# Fitting a minibinder to an acyl carrier protein

The starting design is a 66-residue minibinder that lays two helices against an acyl carrier protein from Bacillota.

Target: MDNSKLLEIIAKYANYDSGKISEDMSFADDLGVDSLDLVDIISALEDEFKIEITDEDLAKGIETVGNAVELLKSKIEEIED

Starting design: MPYVRRQVAELRARYERRMEFMIDFEVRNGNFSGLTRAEARRKVRRMIERMMEARLARVGAELAAQ

In silico complex, binder last:
């Protein structure tokens, strides 16, 4: 799965170059994203990929870009099945 | 402006539905140190209100520019 769209969405809300984002980066510490920004990112991912991200999904924690990538992969696999 | 009010209410509900996640994120990242859960929730609610006020002001400015 190509992560480029996910990274573009994150870059938009973090005001960051999508080509410089790595999965190890923290939303708070590396990208300067606050909780409001992250909710906007989550909502944009739901809209783009036509998925629903539940409170249960979020309870696992989304601290890094990699966390968001893994969550998105999981939700998409549920749909493509 | 019922359409705008409905869109703002829907957006506000989206943030409010995520309240606990927002609190957890801020606490985990070292924000709200020393606050009770109730105090942290109040701060997050104020963050949401400020964002909603800014978005409504932007929409109003765009309409006035037409």
């Amino acid at each position: 799965m190509d992560n480029s769209k996910l990274l573009e969405i994150i870059a938009k809300y973090a005001n960051y170059d999508s080509g410089k984002i790595s999965e190890d980066m923290s939303f708070a510490d590396d990208l300067g994203v606050d909780s409001l920004d992250l909710v906007d990112i989550i909502s944009a991912l739901e809209d783009e990929f036509k998925i629903e991200i539940t409170d249960e999904d979020l309870a696992k924690g989304i601290e890094t870009v990699g966390n968001a990538v893994e969550l998105l992969k999981s939700k998409i696999e549920e749909i493509e099945d | 402006m019922p359409y705008v009010r409905r869109q703002v209410a829907e957006l506000r509900a989206r943030y409010e539905r995520r309240m606990e996640f927002m609190i957890d994120f801020e606490v985990r990242n070292g924000n709200f140190s020393g606050l009770t859960r109730a105090e942290a929730r109040r701060k997050v609610r104020r963050m949401i209100e400020r964002m909603m006020e800014a978005r409504l002001a932007r929409v109003g400015a765009e309409l006035a520019a037409q």

On the binder's first helix, Tyr15, Phe21, Met22 and Phe25 cover a largely hydrophobic target patch around Leu36, Leu38 and Val39, while Arg18 and Glu26 add polar contacts. Its second helix reaches target Leu36 and Asp40.

All structures and outcomes here are computed, with no binding measurements behind them. Each round swaps residues in the reference, the best design so far, which changes only when a variant beats it.

## Round 1

Problem: Would R18F+M22N give a stronger or weaker predicted binder?

Solution: Weaker. Phe18 still touches target Val39 and Leu58, but cannot reproduce arginine's salt bridges to target Glu46 and Asp55 or its hydrogen bond to the Ile53 backbone. Small, polar Asn22 loses target Leu36 and Val39. Either swap could be responsible.

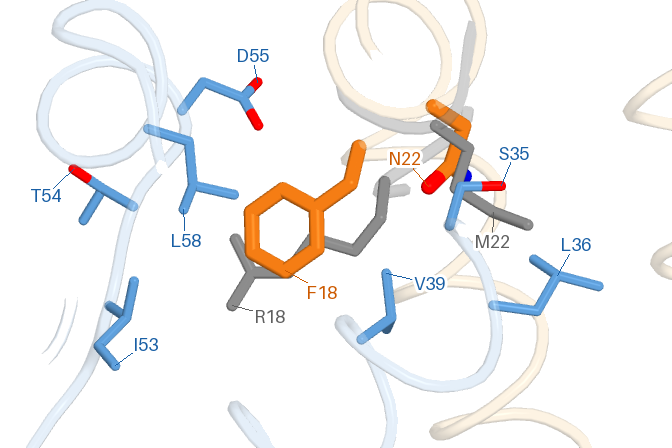
R18F+M22N near target Leu36, Val39 and Asp55, with old side chains gray, new ones orange and target residues blue. In every panel, a dashed line is a polar contact in that particular model; the text goes by what most predictions agree on, which may be fewer bonds.

## Round 2

Problem: How would predicted binding shift with E26D?

Solution: It would likely weaken. Asp26 keeps both hydrogen bonds to target Ser35, so local contacts don't explain the drop. Binder Arg18 loses its bridge to target Asp55, perhaps because the shorter acid shifts the fit.

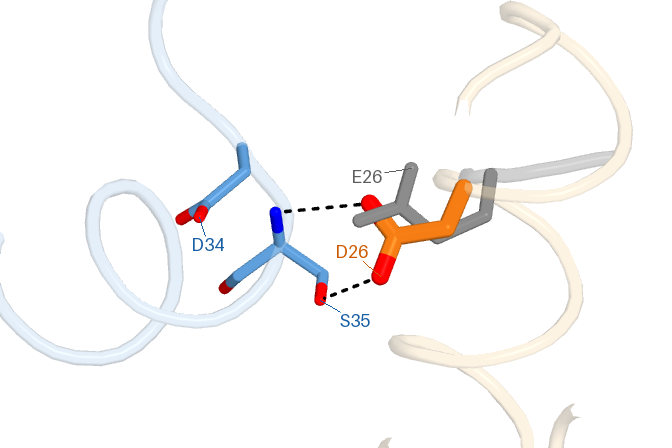
E26D beside target Asp34 and Ser35.

## Round 3

Problem: Is R18N+E26P+R55L something I'd regret ordering?

Solution: Probably; predicted binding gets much worse. No reliable bound arrangement emerges. The swaps remove both arginines that paired with target Glu46, Asp55 and Asp40, and put a helix-disrupting proline where the binder held target Ser35.

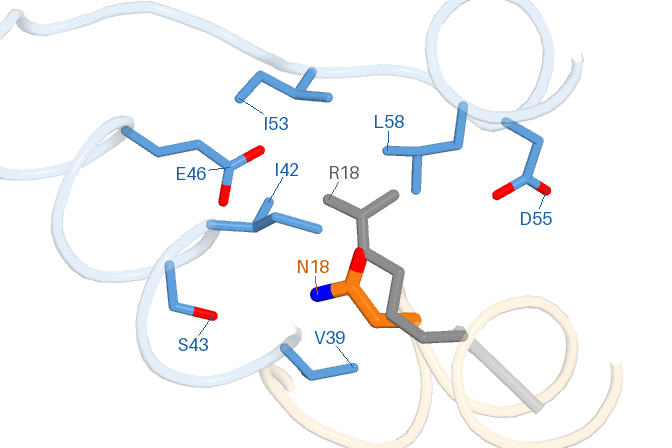
R18N, overlaid on the earlier design's pose, near target Glu46, Ile53 and Asp55.

## Round 4

Problem: Is the M51K variant predicted to bind more strongly or weakly than the reference?

Solution: More strongly. Like methionine, Lys51 rests against target Leu36, and its charged tip adds a salt bridge to target Asp40. Lysine seems well suited to a spot where hydrophobic and acidic surfaces meet. This becomes the reference.

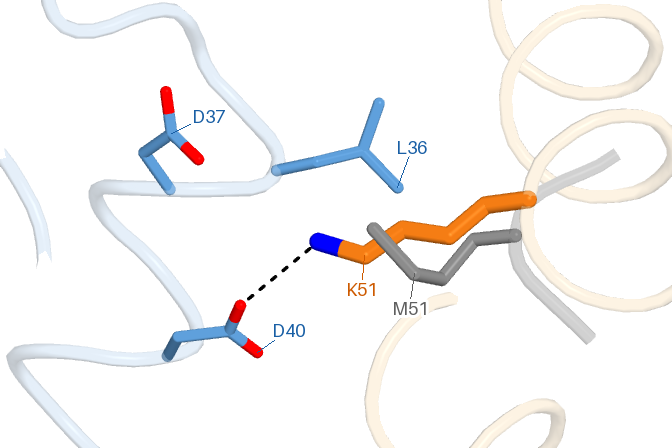
M51K beside target Leu36, Asp37 and Asp40.

## Round 5

Problem: What's the verdict on E10L+V59F?

Solution: Neutral, with predicted binding about unchanged. Neither position makes lasting contact with the target before or after, so the added hydrophobic surface presumably goes unused. The swaps are not kept.

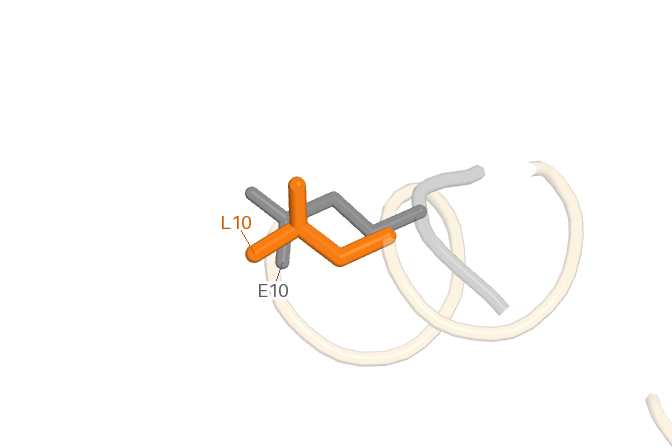
E10L, with no target residue close enough to draw.

## Round 6

Problem: How is predicted binding affected by F25L+K51A?

Solution: Negatively. The binder's Phe25 ring spanned target Phe27, Ala28, Asp34, Ser35 and Leu38, whereas leucine reaches only Ser35. Ala51 still touches target Leu36 but gives up the Asp40 bridge. Both losses plausibly matter.

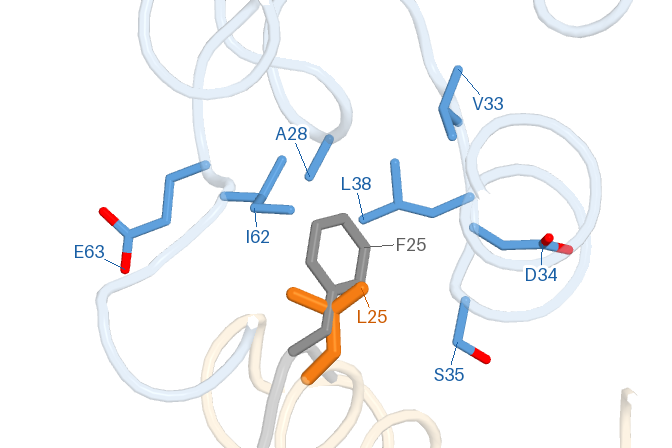
F25L near target Ala28, Ser35 and Leu38.

## Round 7

Problem: With Y15Q, would you expect a stronger or weaker binder?

Solution: Much weaker. Tyr15 lay against target Leu36 and Val39 and hydrogen-bonded to Asp40. Glutamine holds none of these, and binder Arg18 loses target Asp55. Hydrogen-bonding ability without a ring appears insufficient here.

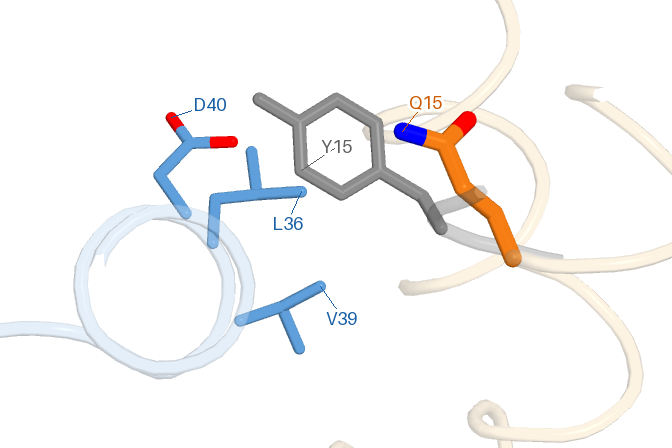
Y15Q beside target Leu36, Val39 and Asp40.

## Round 8

Problem: How would modelled binding shift if the binder took on R17Q?

Solution: It would probably not shift. Neither side chain settles against the target, which may explain why this positive charge is dispensable even opposite an acidic protein. The reference stays.

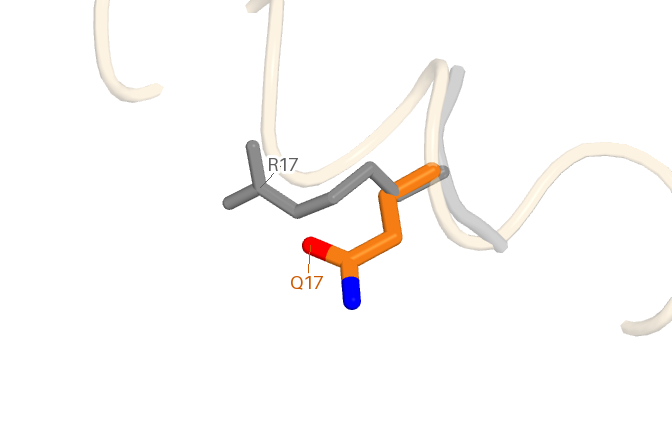
R17Q, with no target residue near enough to show.

## Round 9

Problem: Would I regret ordering R14Y+R18M+E26L?

Solution: Probably, since predicted binding falls sharply. Tyr14 gains a hydrogen bond to target Glu46 and closer contact with Val39 and Ser43. However, Met18 loses arginine's salt bridges and backbone hydrogen bond, and Leu26 cannot hydrogen-bond to target Ser35. The polar losses seem to outweigh the gain.

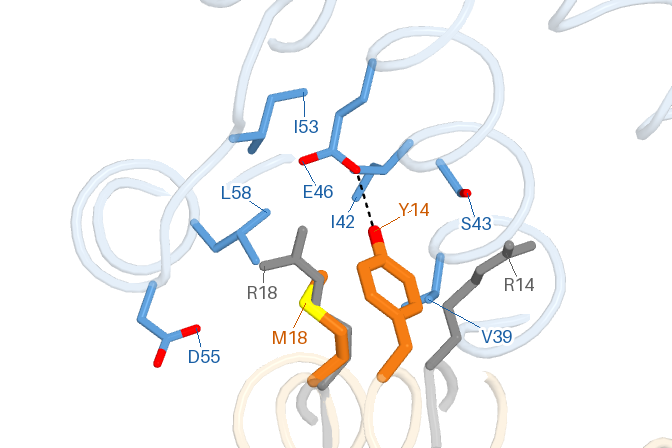
R18M and R14Y near target Val39, Ser43, Glu46 and Asp55.

## Round 10

Problem: Is Y15H+R28K+N29A a stronger or weaker predicted binder than the reference?

Solution: Stronger. His15 keeps a ring against target Leu36 and Val39, retains the Asp40 hydrogen bond and adds one to the Leu36 backbone. Lys28 preserves a salt bridge to target Glu63, while Ala29 loses a hydrogen bond to it and only grazes target Ala28. Binder Lys51 switches from target Asp40 to Asp34. This round cannot apportion credit, and all three swaps enter the reference.

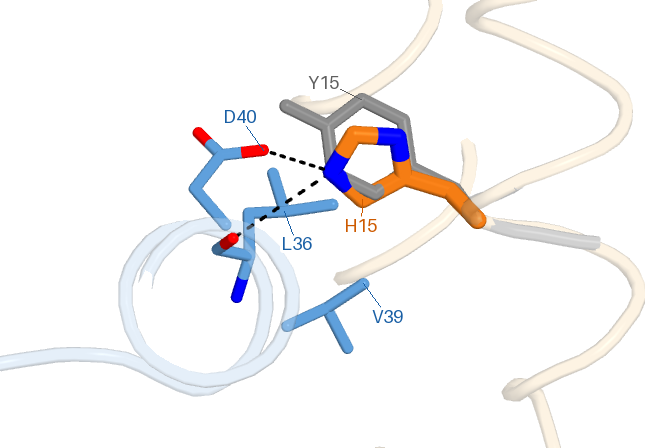
Y15H beside target Leu36, Val39 and Asp40.

## Round 11

Problem: What's the verdict on H15Y+M22L+V59F?

Solution: Unfavourable, with weaker predicted binding. Tyr15 gives up the hydrogen bond to the target's Leu36 backbone, Leu22 touches the same residues as methionine, and Phe59 stays clear of the target. Binder Lys51 loses target Asp34. Branched leucine may fit less well, but no swap is isolated.

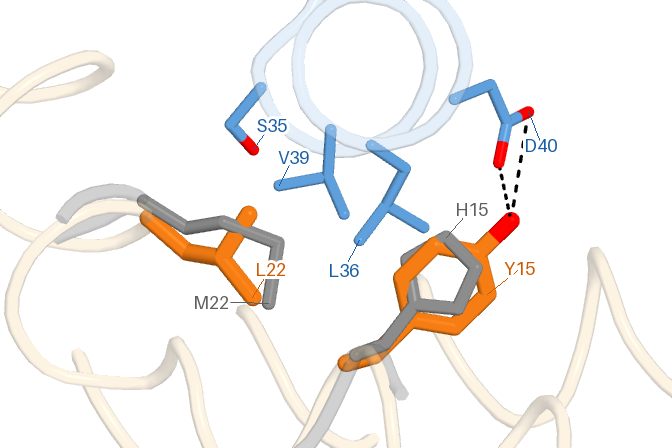
H15Y and M22L near target Ser35, Leu36, Val39 and Asp40.

## Round 12

Problem: How does F25Y+A29P+R55K affect predicted binding?

Solution: Very negatively. Tyr25 gains hydrogen bonds to the backbone of target Ala28 and Val33 but loses Phe27. Pro29 loses touch with the target and may distort the helix. Lys55 keeps none of arginine's contacts with target Leu36, Asp37 and Asp40, perhaps lacking its reach and broad charged tip.

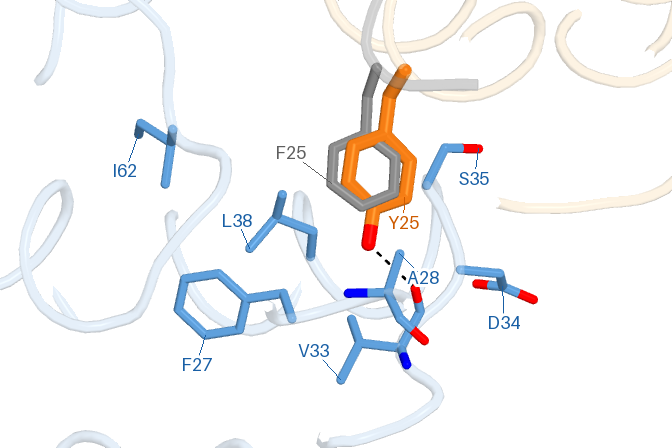
F25Y near target Phe27, Ala28 and Val33.

## Round 13

Problem: If H15Y+K28R were made, would you expect a stronger or weaker binder?

Solution: Stronger. The contacts don't show why: Tyr15 trades the hydrogen bond to the target's Leu36 backbone for packing against Asp40, and Arg28 loses target Glu63, merely brushing Gly61 and Ile62. This new reference differs from the round 4 design only by N29A, which points to that swap as the lasting gain. Alanine may help by stabilising the helix.

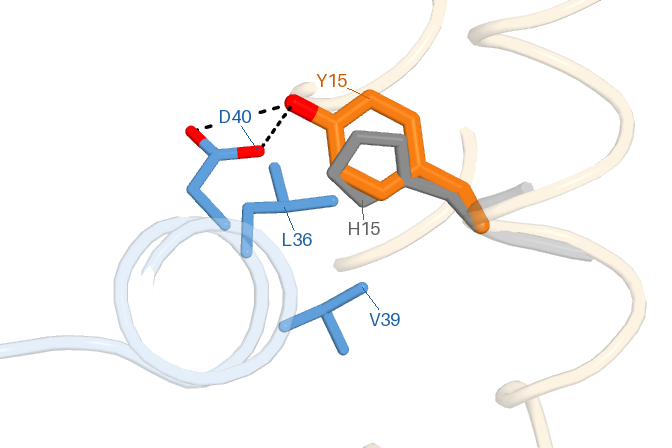
H15Y beside target Leu36, Val39 and Asp40.

## Round 14

Problem: How would predicted binding shift with L11W+E26K+M52F?

Solution: It would likely weaken greatly, and no dependable complex is found. Glu26 sits near the like charge of target Asp34, but lysine cannot accept hydrogen bonds from target Ser35 as a carboxylate can. Trp11 and Phe52 also add bulk where the binder only skimmed the target. The cause remains uncertain.

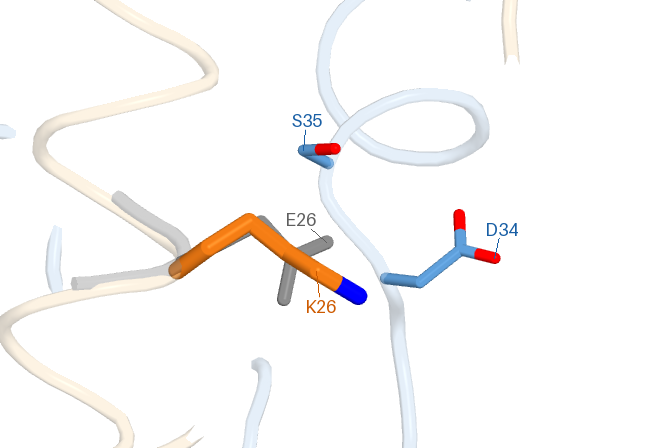
E26K beside target Asp34 and Ser35.

## Round 15

Problem: Is Y15N+F25Y+E26Y an order I'd regret?

Solution: Probably; predicted binding is far worse, with no trustworthy placement on the target. The binder loses the ring over target Leu36 and Val39 and the carboxylate at target Ser35, while adding a hydroxyl to the ring that met target Leu38. Any of these could contribute.

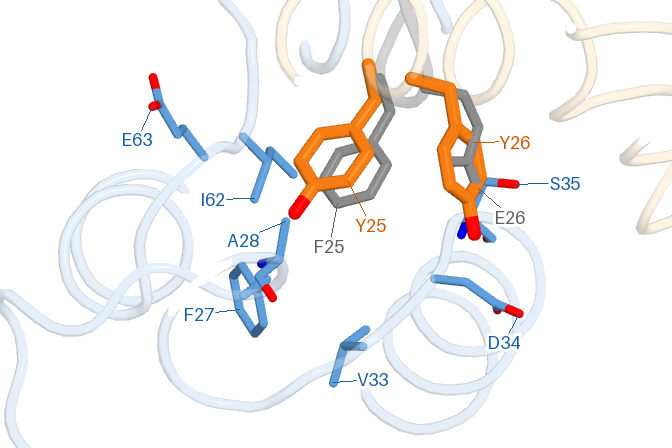
F25Y and E26Y, laid onto the earlier design's pose, near target Ala28, Asp34 and Ser35.

## Round 16

Problem: Is M22F+E26Y+K51R predicted to be stronger or weaker than the reference?

Solution: Far weaker, and how it would dock is unclear. Arg51 preserves the charge that paired with target Asp34, so suspicion falls more on the two new rings, which may crowd target Ser35 while sacrificing Glu26's hydrogen bonds.

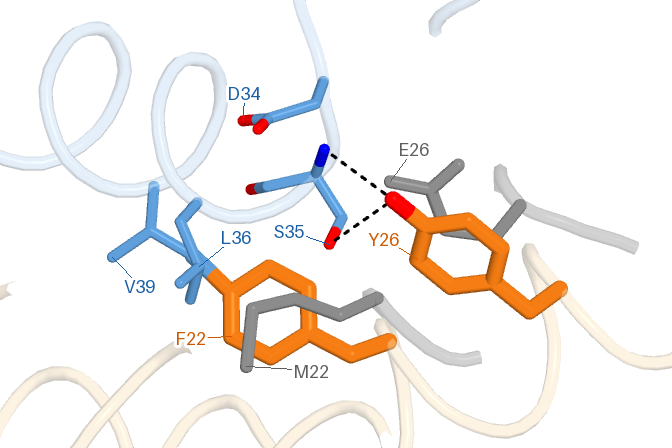
E26Y and M22F near target Asp34, Ser35, Leu36 and Val39.

## Round 17

Problem: What's the verdict on F21Y?

Solution: Strongly unfavourable, with much weaker predicted binding. Phe21 nestles among target Leu38, Val39, Ile42 and Leu58, while tyrosine keeps only Leu38 and Leu58. Its hydroxyl finds no hydrogen-bond partner on the target and probably pushes the ring out of place.

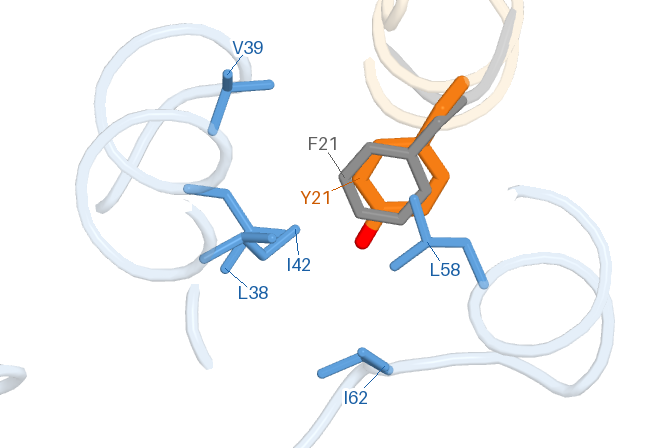
F21Y among target Leu38, Val39, Ile42 and Leu58.

## Round 18

Problem: How is predicted binding affected by M22Q?

Solution: Very negatively. Glutamine is about as long as methionine but loses target Leu36, suggesting that a polar amide suits this greasy surface poorly. Binder Lys51 and Arg55 also lose their bridges to target Asp34 and Asp37, respectively.

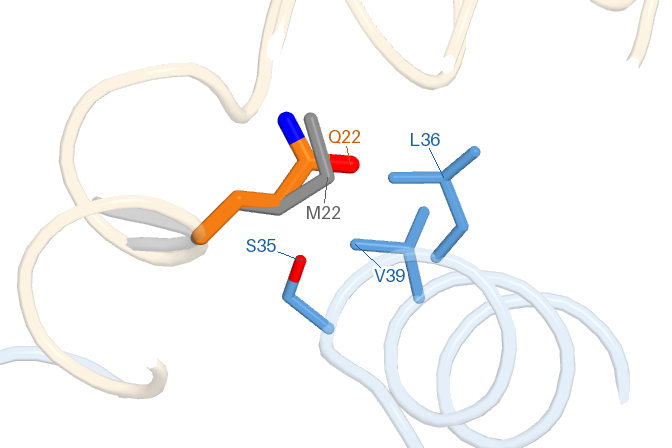
M22Q beside target Ser35, Leu36 and Val39.

## What this target wants

The best design comes from round 13. It carries N29A+M51K and is predicted to bind far better than the start, with a confidently modelled interface.

Final design: MPYVRRQVAELRARYERRMEFMIDFEVRAGNFSGLTRAEARRKVRRMIERKMEARLARVGAELAAQ

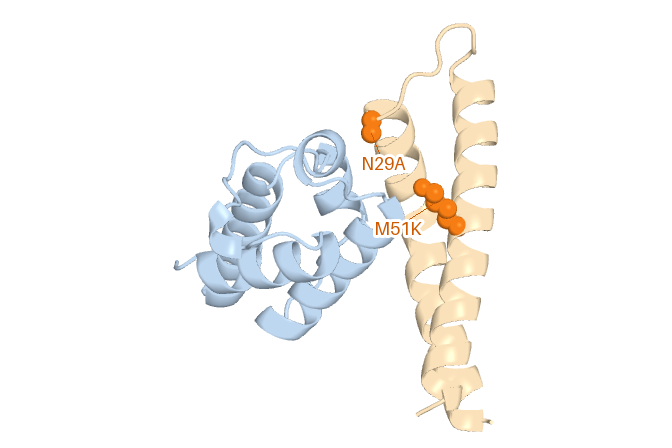
The final complex, with the target pale blue, the binder pale orange and side chains that differ from the start as orange spheres.

The predictions favor a closely fitted hydrophobic centre. On the binder, that means Phe21 against target Leu38, Val39, Ile42 and Leu58, flexible Met22 over target Leu36 and Val39, and Phe25 reaching target Phe27 and Leu38. Position 15 does best with a ring that also hydrogen-bonds to target Asp40: tyrosine, or possibly histidine.

Around that centre, they favor long, positive side chains facing target acids: Arg18 for Glu46 and Asp55, Lys51 for Asp34 or Asp40, and Arg55 for Asp37 and Asp40. Binder Glu26 is preferred at target Ser35 despite the neighbouring negative charge, and binder position 29 does well as alanine.

They argue against a hydroxyl at binder position 21, amides at 15 or 22, and shortening Glu26. Losing Arg18, or adding proline or extra bulk near the interface, also looks costly, though these were tested only in combinations. The swaps tried away from the target, at 10, 17 and 59, offer no predicted gain.